Mutating a nanobody against an Anaeromyxobacter response regulator receiver protein

An aspartate on a strand of the target, a response regulator receiver protein from Anaeromyxobacter, offered its negative charge to the nanobody used here as the binder. Beside it lay hydrophobic strand residues, loops and a helix bearing glutamates.

Target sequence: MALTPVHVLPLTSTSRPRASREPCCVLVIEDDPDIREALAEALGYEGYDVLLAENGQEGLDVLREHSRPHVILLDLLMPVMSGWQFRQEQLADPALAGIPVVVVSASPPGDARPDRYLPKPFSIDDLLCAVAELSEPLRQRC

Starting nanobody sequence: QVQLVESGGGLVQPGRSLRLSCAASGYTISRFRVAWYRQAPGKQRELVASISNGGSADYADSVKGRFTISRDNGKNTVYLQMNSLKPEDTAVYYCNVNARSYWGQGTQVTVSS

Predicted structure:
């Protein structure tokens, strides 16, 4: 895929060299390895950079180790640290609190207070729409 | 069948360089983040470097400035250039695709006088 940058050429009065695109980054926090892999593949095929965690504690570790994601997908029922516990820690940290969260869970989100909630079972299309709306505000809404 | 094969390890003197390769088959890695981890005897596996599908790299503090991760999607391969090697870099190095879903068998790097 070679992007012919028609959009890029008219962006400023001085022509800017074509900037490298950095894809939006999604952190997936999900303890089920089959679901985690399926989400990573779906997001990867859509061009997202994907970071993965198996529980809430690993999610916090990833946030400290890497550049911040544009959106977090968060399951609630997980061992070690639940999604509710993760969300509590995230919201208590001003550096992390602003990252949008999509809760993907069989359970209602309650005190997790997500920016979006996708009950399990969910369609991949609904997931991708939620991710796009929260990570890429200039994209057309679904 | 997904296979990741690491190569390029060996025994080197401190201050020397090695280049590790991770070649993937059965899975196209161009859309996914790829990472190098290492594990020294008696220690937990630790992240060394990762590279996004867009080419942005992250590094552990202990290797910043010495190691460079890169990718060649045409060869379905990721590299780790390791310069200024130190004895504490001695470990088995593993490549990982899709964050913990697929792992290679590892390649040994030993840095000693």
């Amino acid at each position: 895929m070679a992007l012919t940058p028609v959009h890029v050429l008219p962006l400023t009065s001085t022509s800017r060299p074509r900037a490298s695109r950095e894809p939006c980054c999604v952190l997936v926090i999900e303890d089920d390895p089959d679901i985690r892999e399926a989400l990573a593949e779906a997001l990867g095929y859509e061009g997202y950079d994907v970071l993965l965690a198996e529980n809430g504690q690993e999610g916090l570790d990833v946030l400290r180790e890497h550049s911040r994601p544009h959106v977090i997908l968060l399951d609630l029922l997980m061992p070690v640290m639940s999604g509710w516990q993760f969300r509590q820690e995230q919201l208590a940290d001003p550096a992390l609190a602003g990252i949008p969260v999509v809760v993907v869970s069989a359970s209602p989100p309650g005190d997790a207070r997500p920016d979006r909630y996708l009950p399990k079972p969910f369609s991949i299309d609904d997931l991708l729409c939620a991710v796009a709306e929260l990570s890429e505000p200039l994209r057309q809404r679904c | 069948q997904v296979q990741l094969v690491e190569s390029g390890g060996g025994l080197v003197q401190p201050g020397r360089s090695l280049r590790l390769s991770c070649a993937a088959s059965g899975y196209t890695i161009s859309r996914f983040r790829v990472a190098w981890y290492r594990q020294a005897p008696g220690k937990q596996r630790e992240l060394v470097a990762s590279i996004s599908n867009g080419g942005s790299a992250d590094y552990a503090d202990s290797v910043k400035g010495r190691f460079t991760i890169s990718r060649d999607n045409g060869k379905n391969t990721v590299y780790l250039q390791m310069n200024s090697l130190k004895p504490e870099d001695t470990a088995v190095y593993y490549c990982n695709v899709n964050a913990r879903s697929y792992w290679g068998q590892g390649t040994q790097v030993t840095v000693s006088s």

Every structure and every effect on binding was computed rather than measured. Numbering runs sequentially along each chain and follows no antibody scheme.

In the starting model, that aspartate, Asp49, met the binder's CDR1 and CDR2 loops, while CDR1 also rested on the helix. Each round mutated the baseline, meaning the best design so far.

Round 1 changed binder serine 52 to leucine and asparagine 53 to proline, both in CDR2. Ser52 had rested against target Asp49, and Asn53 had hydrogen-bonded to the backbone of target Gly47 and Tyr48. For this variant, the interface was predicted to bind worse. No reliable pose emerged, but proline lacks asparagine's amide and leucine is a poor partner for a carboxylate, so either could have been responsible.

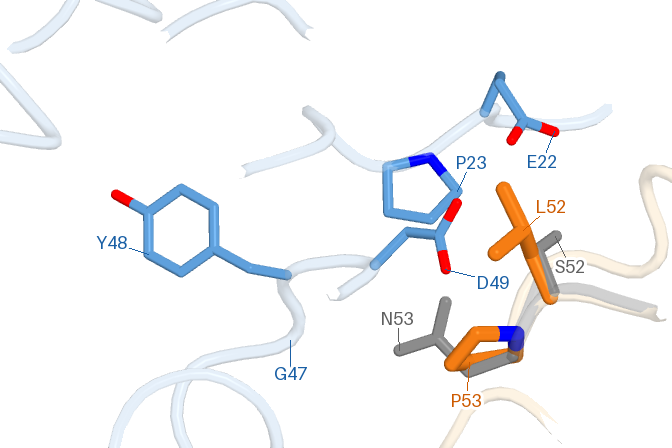
Serine 52 to leucine and asparagine 53 to proline are overlaid on the earlier pose, with old side chains gray, new ones orange and target residues, including Gly47, Tyr48 and Asp49, blue. Dashes in these pictures mark polar contacts in a single prediction; the text goes by what most predictions agree on, which may be fewer bonds.

Round 2 changed arginine 31 to glutamine in CDR1, where the arginine had lain against target Tyr45. Once this mutation was made, the modelled binder gripped the target more loosely than the baseline did. Its placement was uncertain, though a shorter, neutral side chain may have covered the aromatic ring less well.

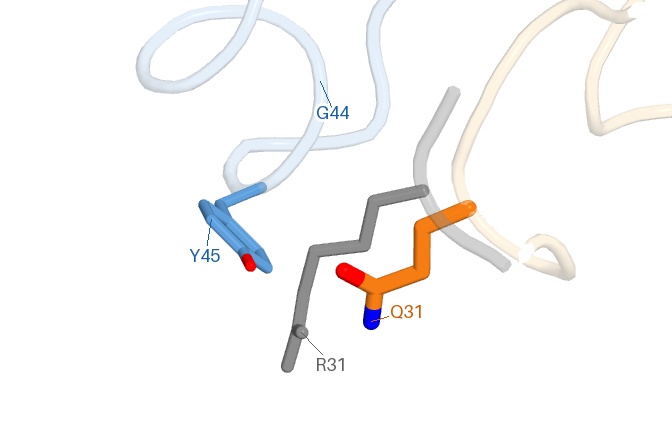
Arginine 31 to glutamine is shown with target Gly44 and Tyr45.

Round 3 changed arginine 33 to serine. This CDR1 arginine had formed a salt bridge with target Asp49 and leaned on Leu51. Given this mutation, the variant was expected to fall short of the baseline. Its contacts could not be read dependably, but serine has neither the charge nor the reach of arginine, which probably mattered.

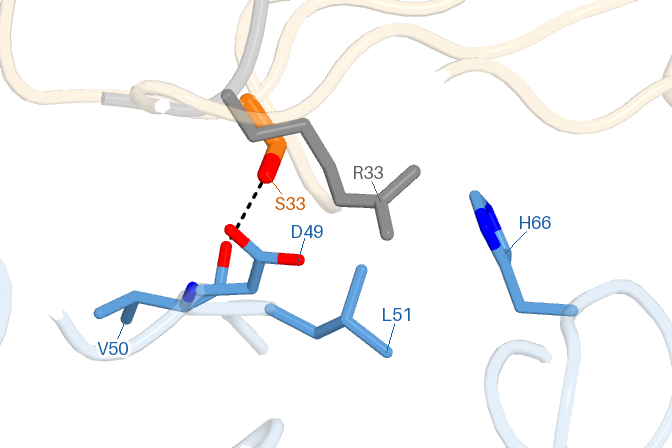
Arginine 33 to serine is shown with target Asp49, Val50, Leu51 and His66.

Round 4 changed arginine 33 to lysine and glycine 54 to leucine. Arg33 had engaged target Asp49 and Leu51, while Gly54 in CDR2 had grazed Glu22 and Pro23. In the prediction, the variant engaged the target less strongly than the baseline, without a settled pose. Positive charge alone may not have replaced arginine's geometry, or leucine may have crowded the loop.

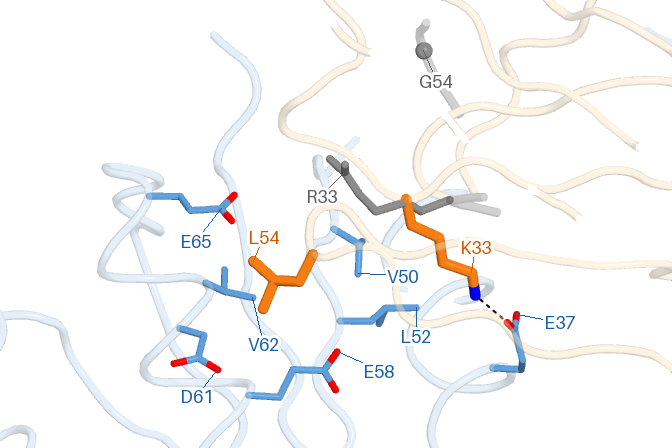
Arginine 33 to lysine and glycine 54 to leucine are shown with target residues including Glu37, Val50, Leu52 and Glu58.

Round 5 changed asparagine 53 to aspartate, at the position bonded to the backbone of target Gly47 and Tyr48. The binder ended up with worse predicted binding and no trustworthy pose. Aspartate has nearly the same shape but cannot donate a hydrogen bond, and its charge may also have been unwelcome near target Asp49.

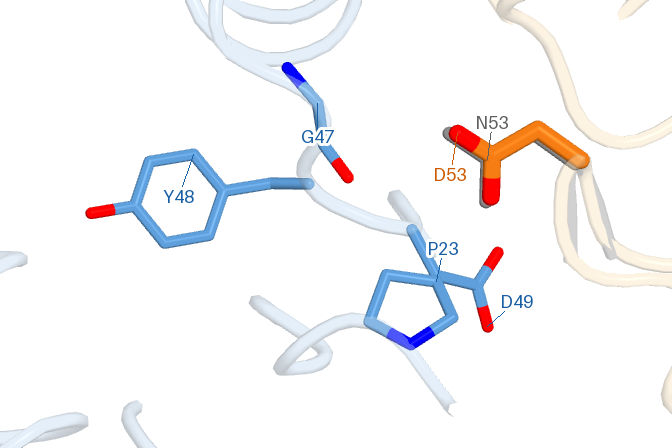
Asparagine 53 to aspartate is overlaid on the earlier pose near target Gly47, Tyr48 and Asp49.

Round 6 changed serine 52 to tyrosine and asparagine 98 to arginine. Ser52 had sat against target Asp49, and Asn98 in CDR3 had brushed target Ala40, Glu41 and Leu52. Computed affinity decreased relative to the baseline. The complex was too uncertain to interpret, although either larger side chain might have lacked room.

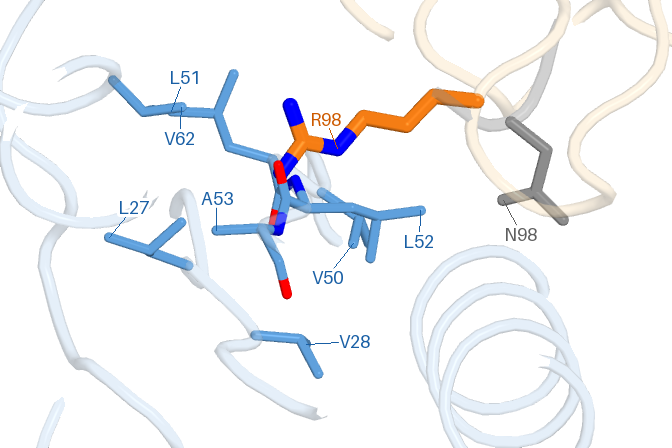
Asparagine 98 to arginine is overlaid on the earlier pose near target Val50, Leu51 and Leu52.

Round 7 changed serine 52 to aspartate, beside target Asp49, and asparagine 98 to leucine, at the fringe of target Ala40, Glu41 and Leu52. The resulting interface was predicted to bind worse, and its geometry was unresolved. Repulsion between the aspartates was a plausible cause, but the leucine's share could not be separated.

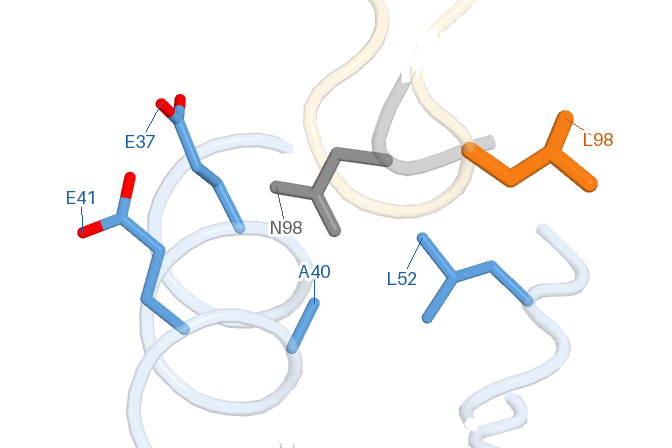
Asparagine 98 to leucine is overlaid on the earlier pose near target Ala40, Glu41 and Leu52.

Round 8 changed threonine 28 to proline and isoleucine 29 to valine. Neither CDR1 residue had touched the target consistently. With these mutations, the modelled binder held the target more loosely than the baseline did and found no dependable pose. The contacts did not explain this, though an altered loop shape was possible.

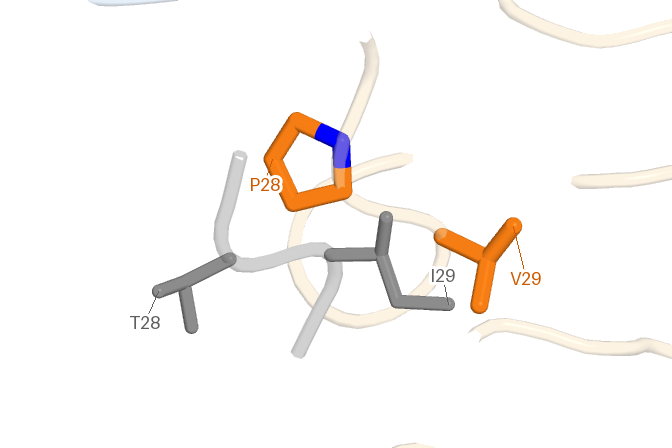
Threonine 28 to proline and isoleucine 29 to valine are shown with no target residue near enough to draw.

Round 9 changed serine 56 to lysine in CDR2 and serine 101 to arginine in CDR3. The serines had skimmed target Glu22 and Glu37, respectively. The variant was expected to roughly equal the baseline, so the starting design stayed in place. Lys56 lay against target Glu22 and hydrogen-bonded to Ser67, Arg101 formed a salt bridge with target Glu37, and Arg31 gained a hydrogen bond to the backbone of target Tyr45. These contacts may only have repaid the cost of immobilizing long side chains and stripping away their water.

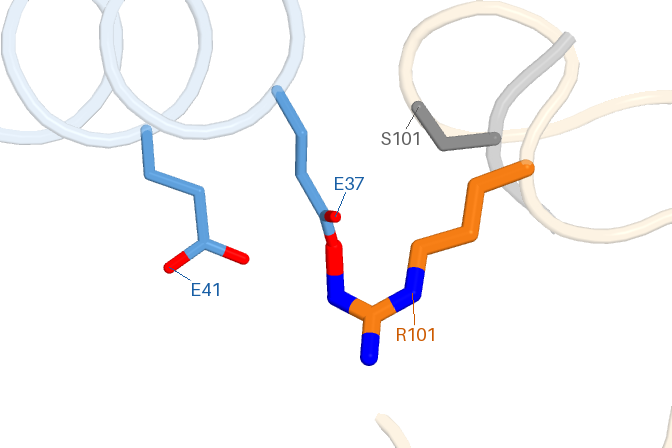
Serine 101 to arginine is shown with target Glu37 and Glu41.

Round 10 changed serine 101 to tyrosine, where the serine had just reached target Glu37. The variant was predicted to engage the target less strongly than the baseline. Without a reliable pose the cause remained open, but a rigid ring may have been harder to accommodate than flexible arginine.

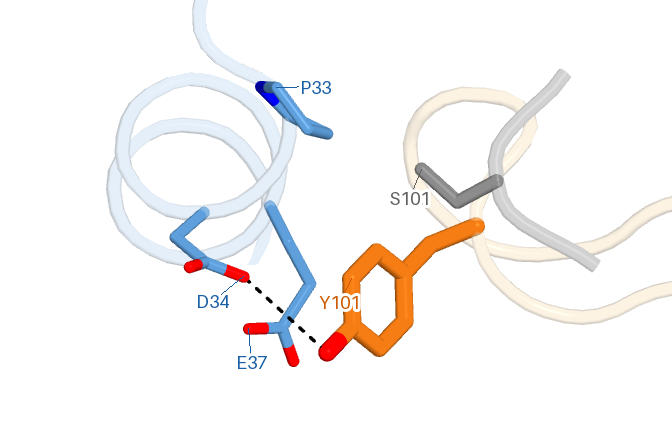
Serine 101 to tyrosine is shown with target Pro33, Asp34 and Glu37.

Round 11 changed serine 52 to asparagine and alanine 99 to histidine. Ser52 had contacted target Asp49, while Ala99 in CDR3 had scarcely met target Leu52. The binder ended up with far better predicted binding and became the new baseline.

Asn52 stayed against target Asp49 and hydrogen-bonded to it and to Glu22, while His99 settled against Glu37 and Glu41 on the target helix. Elsewhere, binder Tyr27 gained a hydrogen bond to target Glu41, Asn53 met target Pro23, and Asn98 bonded to the backbone of target Val50. A compact, neutral hydrogen-bond donor probably suited the carboxylates around position 52, and histidine could reach a helix that alanine had not. Because the mutations came together, neither could take sole credit.

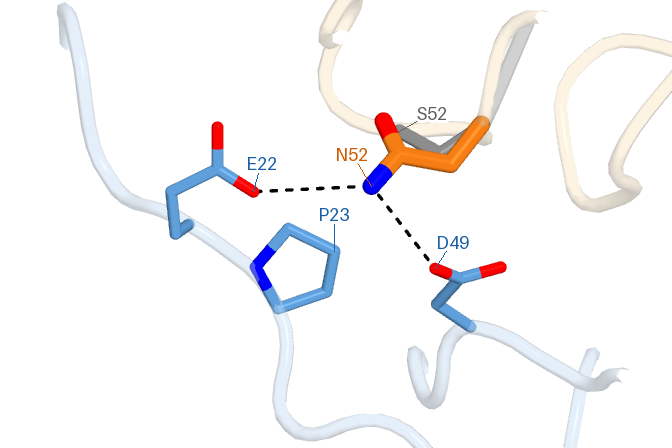
Serine 52 to asparagine is shown with target Glu22, Pro23 and Asp49.

Round 12 changed asparagine 52 to tyrosine, at the position now bonded to target Glu22 and Asp49. Computed affinity fell sharply from the baseline, so Asn52 was kept. No pose could be trusted, but the ring was probably too large to put its hydroxyl where the amide had been. This agreed with round 6, which had also placed tyrosine here.

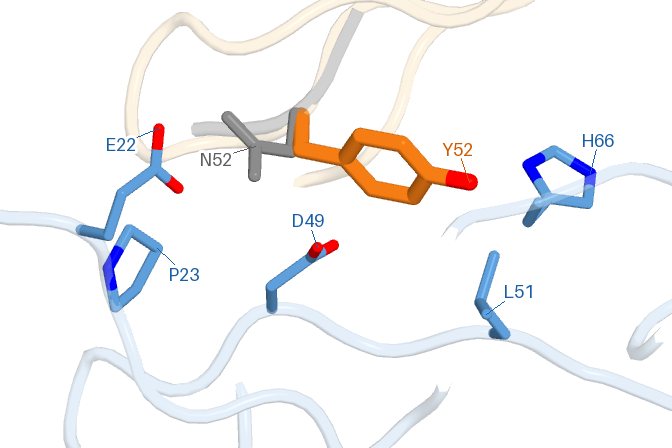
Asparagine 52 to tyrosine is overlaid on the earlier pose near target Glu22, Pro23 and Asp49.

Round 13 changed arginine 100 to lysine in CDR3. In the baseline, the arginine had formed a salt bridge with target Glu58. For this variant, the interface was predicted to bind better, and the mutation was carried forward. Lys100 lay along target Glu37 and formed salt bridges with it and Glu41. Since the charge was unchanged, the gain probably came from its new placement, on the helix already held by His99.

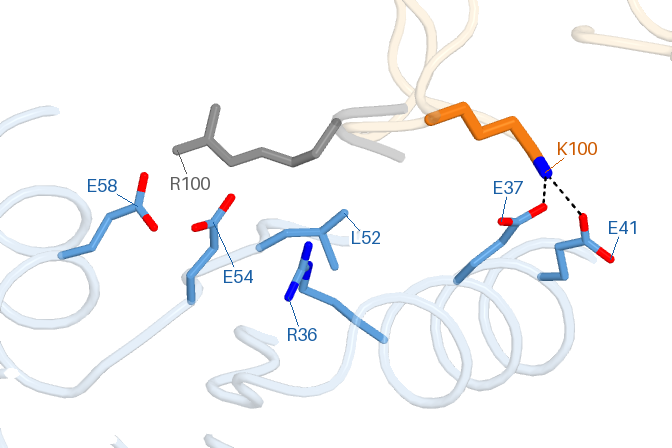
Arginine 100 to lysine is shown with target residues including Glu37, Glu41 and Glu58.

Round 14 changed asparagine 98 to valine. In the current baseline, Asn98 had made only glancing contact with target Val50 and Leu52. Once mutated, the modelled binder gripped the target more tightly, and it became the baseline. Val98 touched the same residues just as lightly, while His99 gained a hydrogen bond to target Glu41. Valine's own contacts thus explained little. A small, branched, nonpolar residue may have suited the hydrophobic strand and steadied its neighbor. Leucine in round 7 offered no clean comparison, having come with another mutation on an earlier baseline.

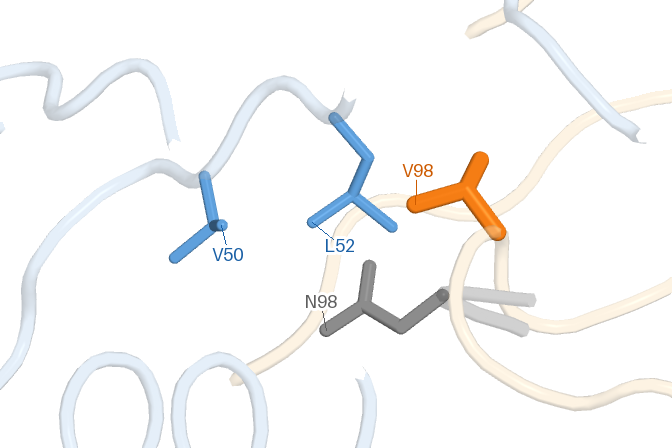
Asparagine 98 to valine is shown near target Val50 and Leu52, with the old binder overlaid on the new pose.

Round 15 changed phenylalanine 32 to histidine and serine 101 to threonine. Phe32 in CDR1 had covered target Glu41, Gly44 and Tyr45, whereas Ser101 had no persistent contact. Given these mutations, the variant was expected to fall far short of the baseline, and it was set aside. Its pose was uncertain. A smaller, more polar ring probably fitted the flat patch at Gly44 less well, although a contribution from threonine could not be excluded.

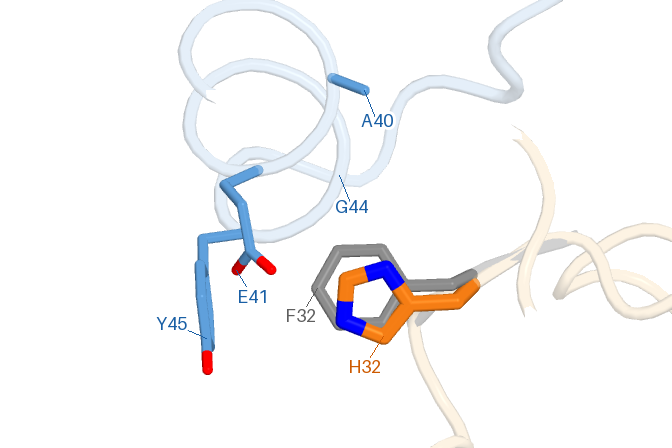
Phenylalanine 32 to histidine is overlaid on the earlier pose near target Glu41, Gly44 and Tyr45.

The best design overall came from round 14 and carried serine 52 to asparagine, asparagine 98 to valine, alanine 99 to histidine and arginine 100 to lysine. It was predicted to bind far better than the start, with a confidently modelled interface.

Final nanobody sequence: QVQLVESGGGLVQPGRSLRLSCAASGYTISRFRVAWYRQAPGKQRELVASINNGGSADYADSVKGRFTISRDNGKNTVYLQMNSLKPEDTAVYYCNVVHKSYWGQGTQVTVSS

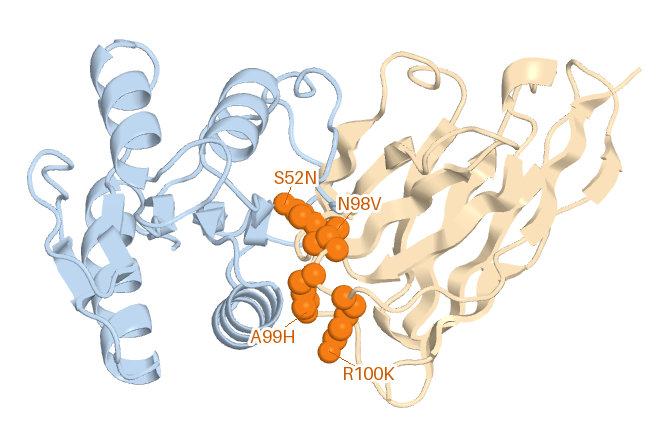
The whole final complex is shown with the target pale blue, the binder pale orange and the side chains that differ from the start as orange spheres.

The predictions favored a binder that held both the target's strand and its acidic helix. Around target Asp49, they favored arginine at binder position 33 for the salt bridge, and neutral amides at 52 and 53 to bond with carboxylates and loop backbone. Binder Ser56 and Asp58 added contacts with target Glu22 and His66, respectively. On the helix, they favored the long Arg31 and nonpolar, aromatic Phe32 over target Gly44 and Tyr45, hydrogen bonds from Tyr27 and His99 to target Glu41, and the charge of Lys100 against target Glu37 and Glu41, with a compact valine at 98.

The predictions argued against shortening binder Arg31 or Arg33, putting an acid at 53, or placing tyrosine at 52 or 101. Aspartate or leucine at 52, histidine at 32 and proline at 28 or 53 also looked best avoided, though each was tried only alongside another mutation.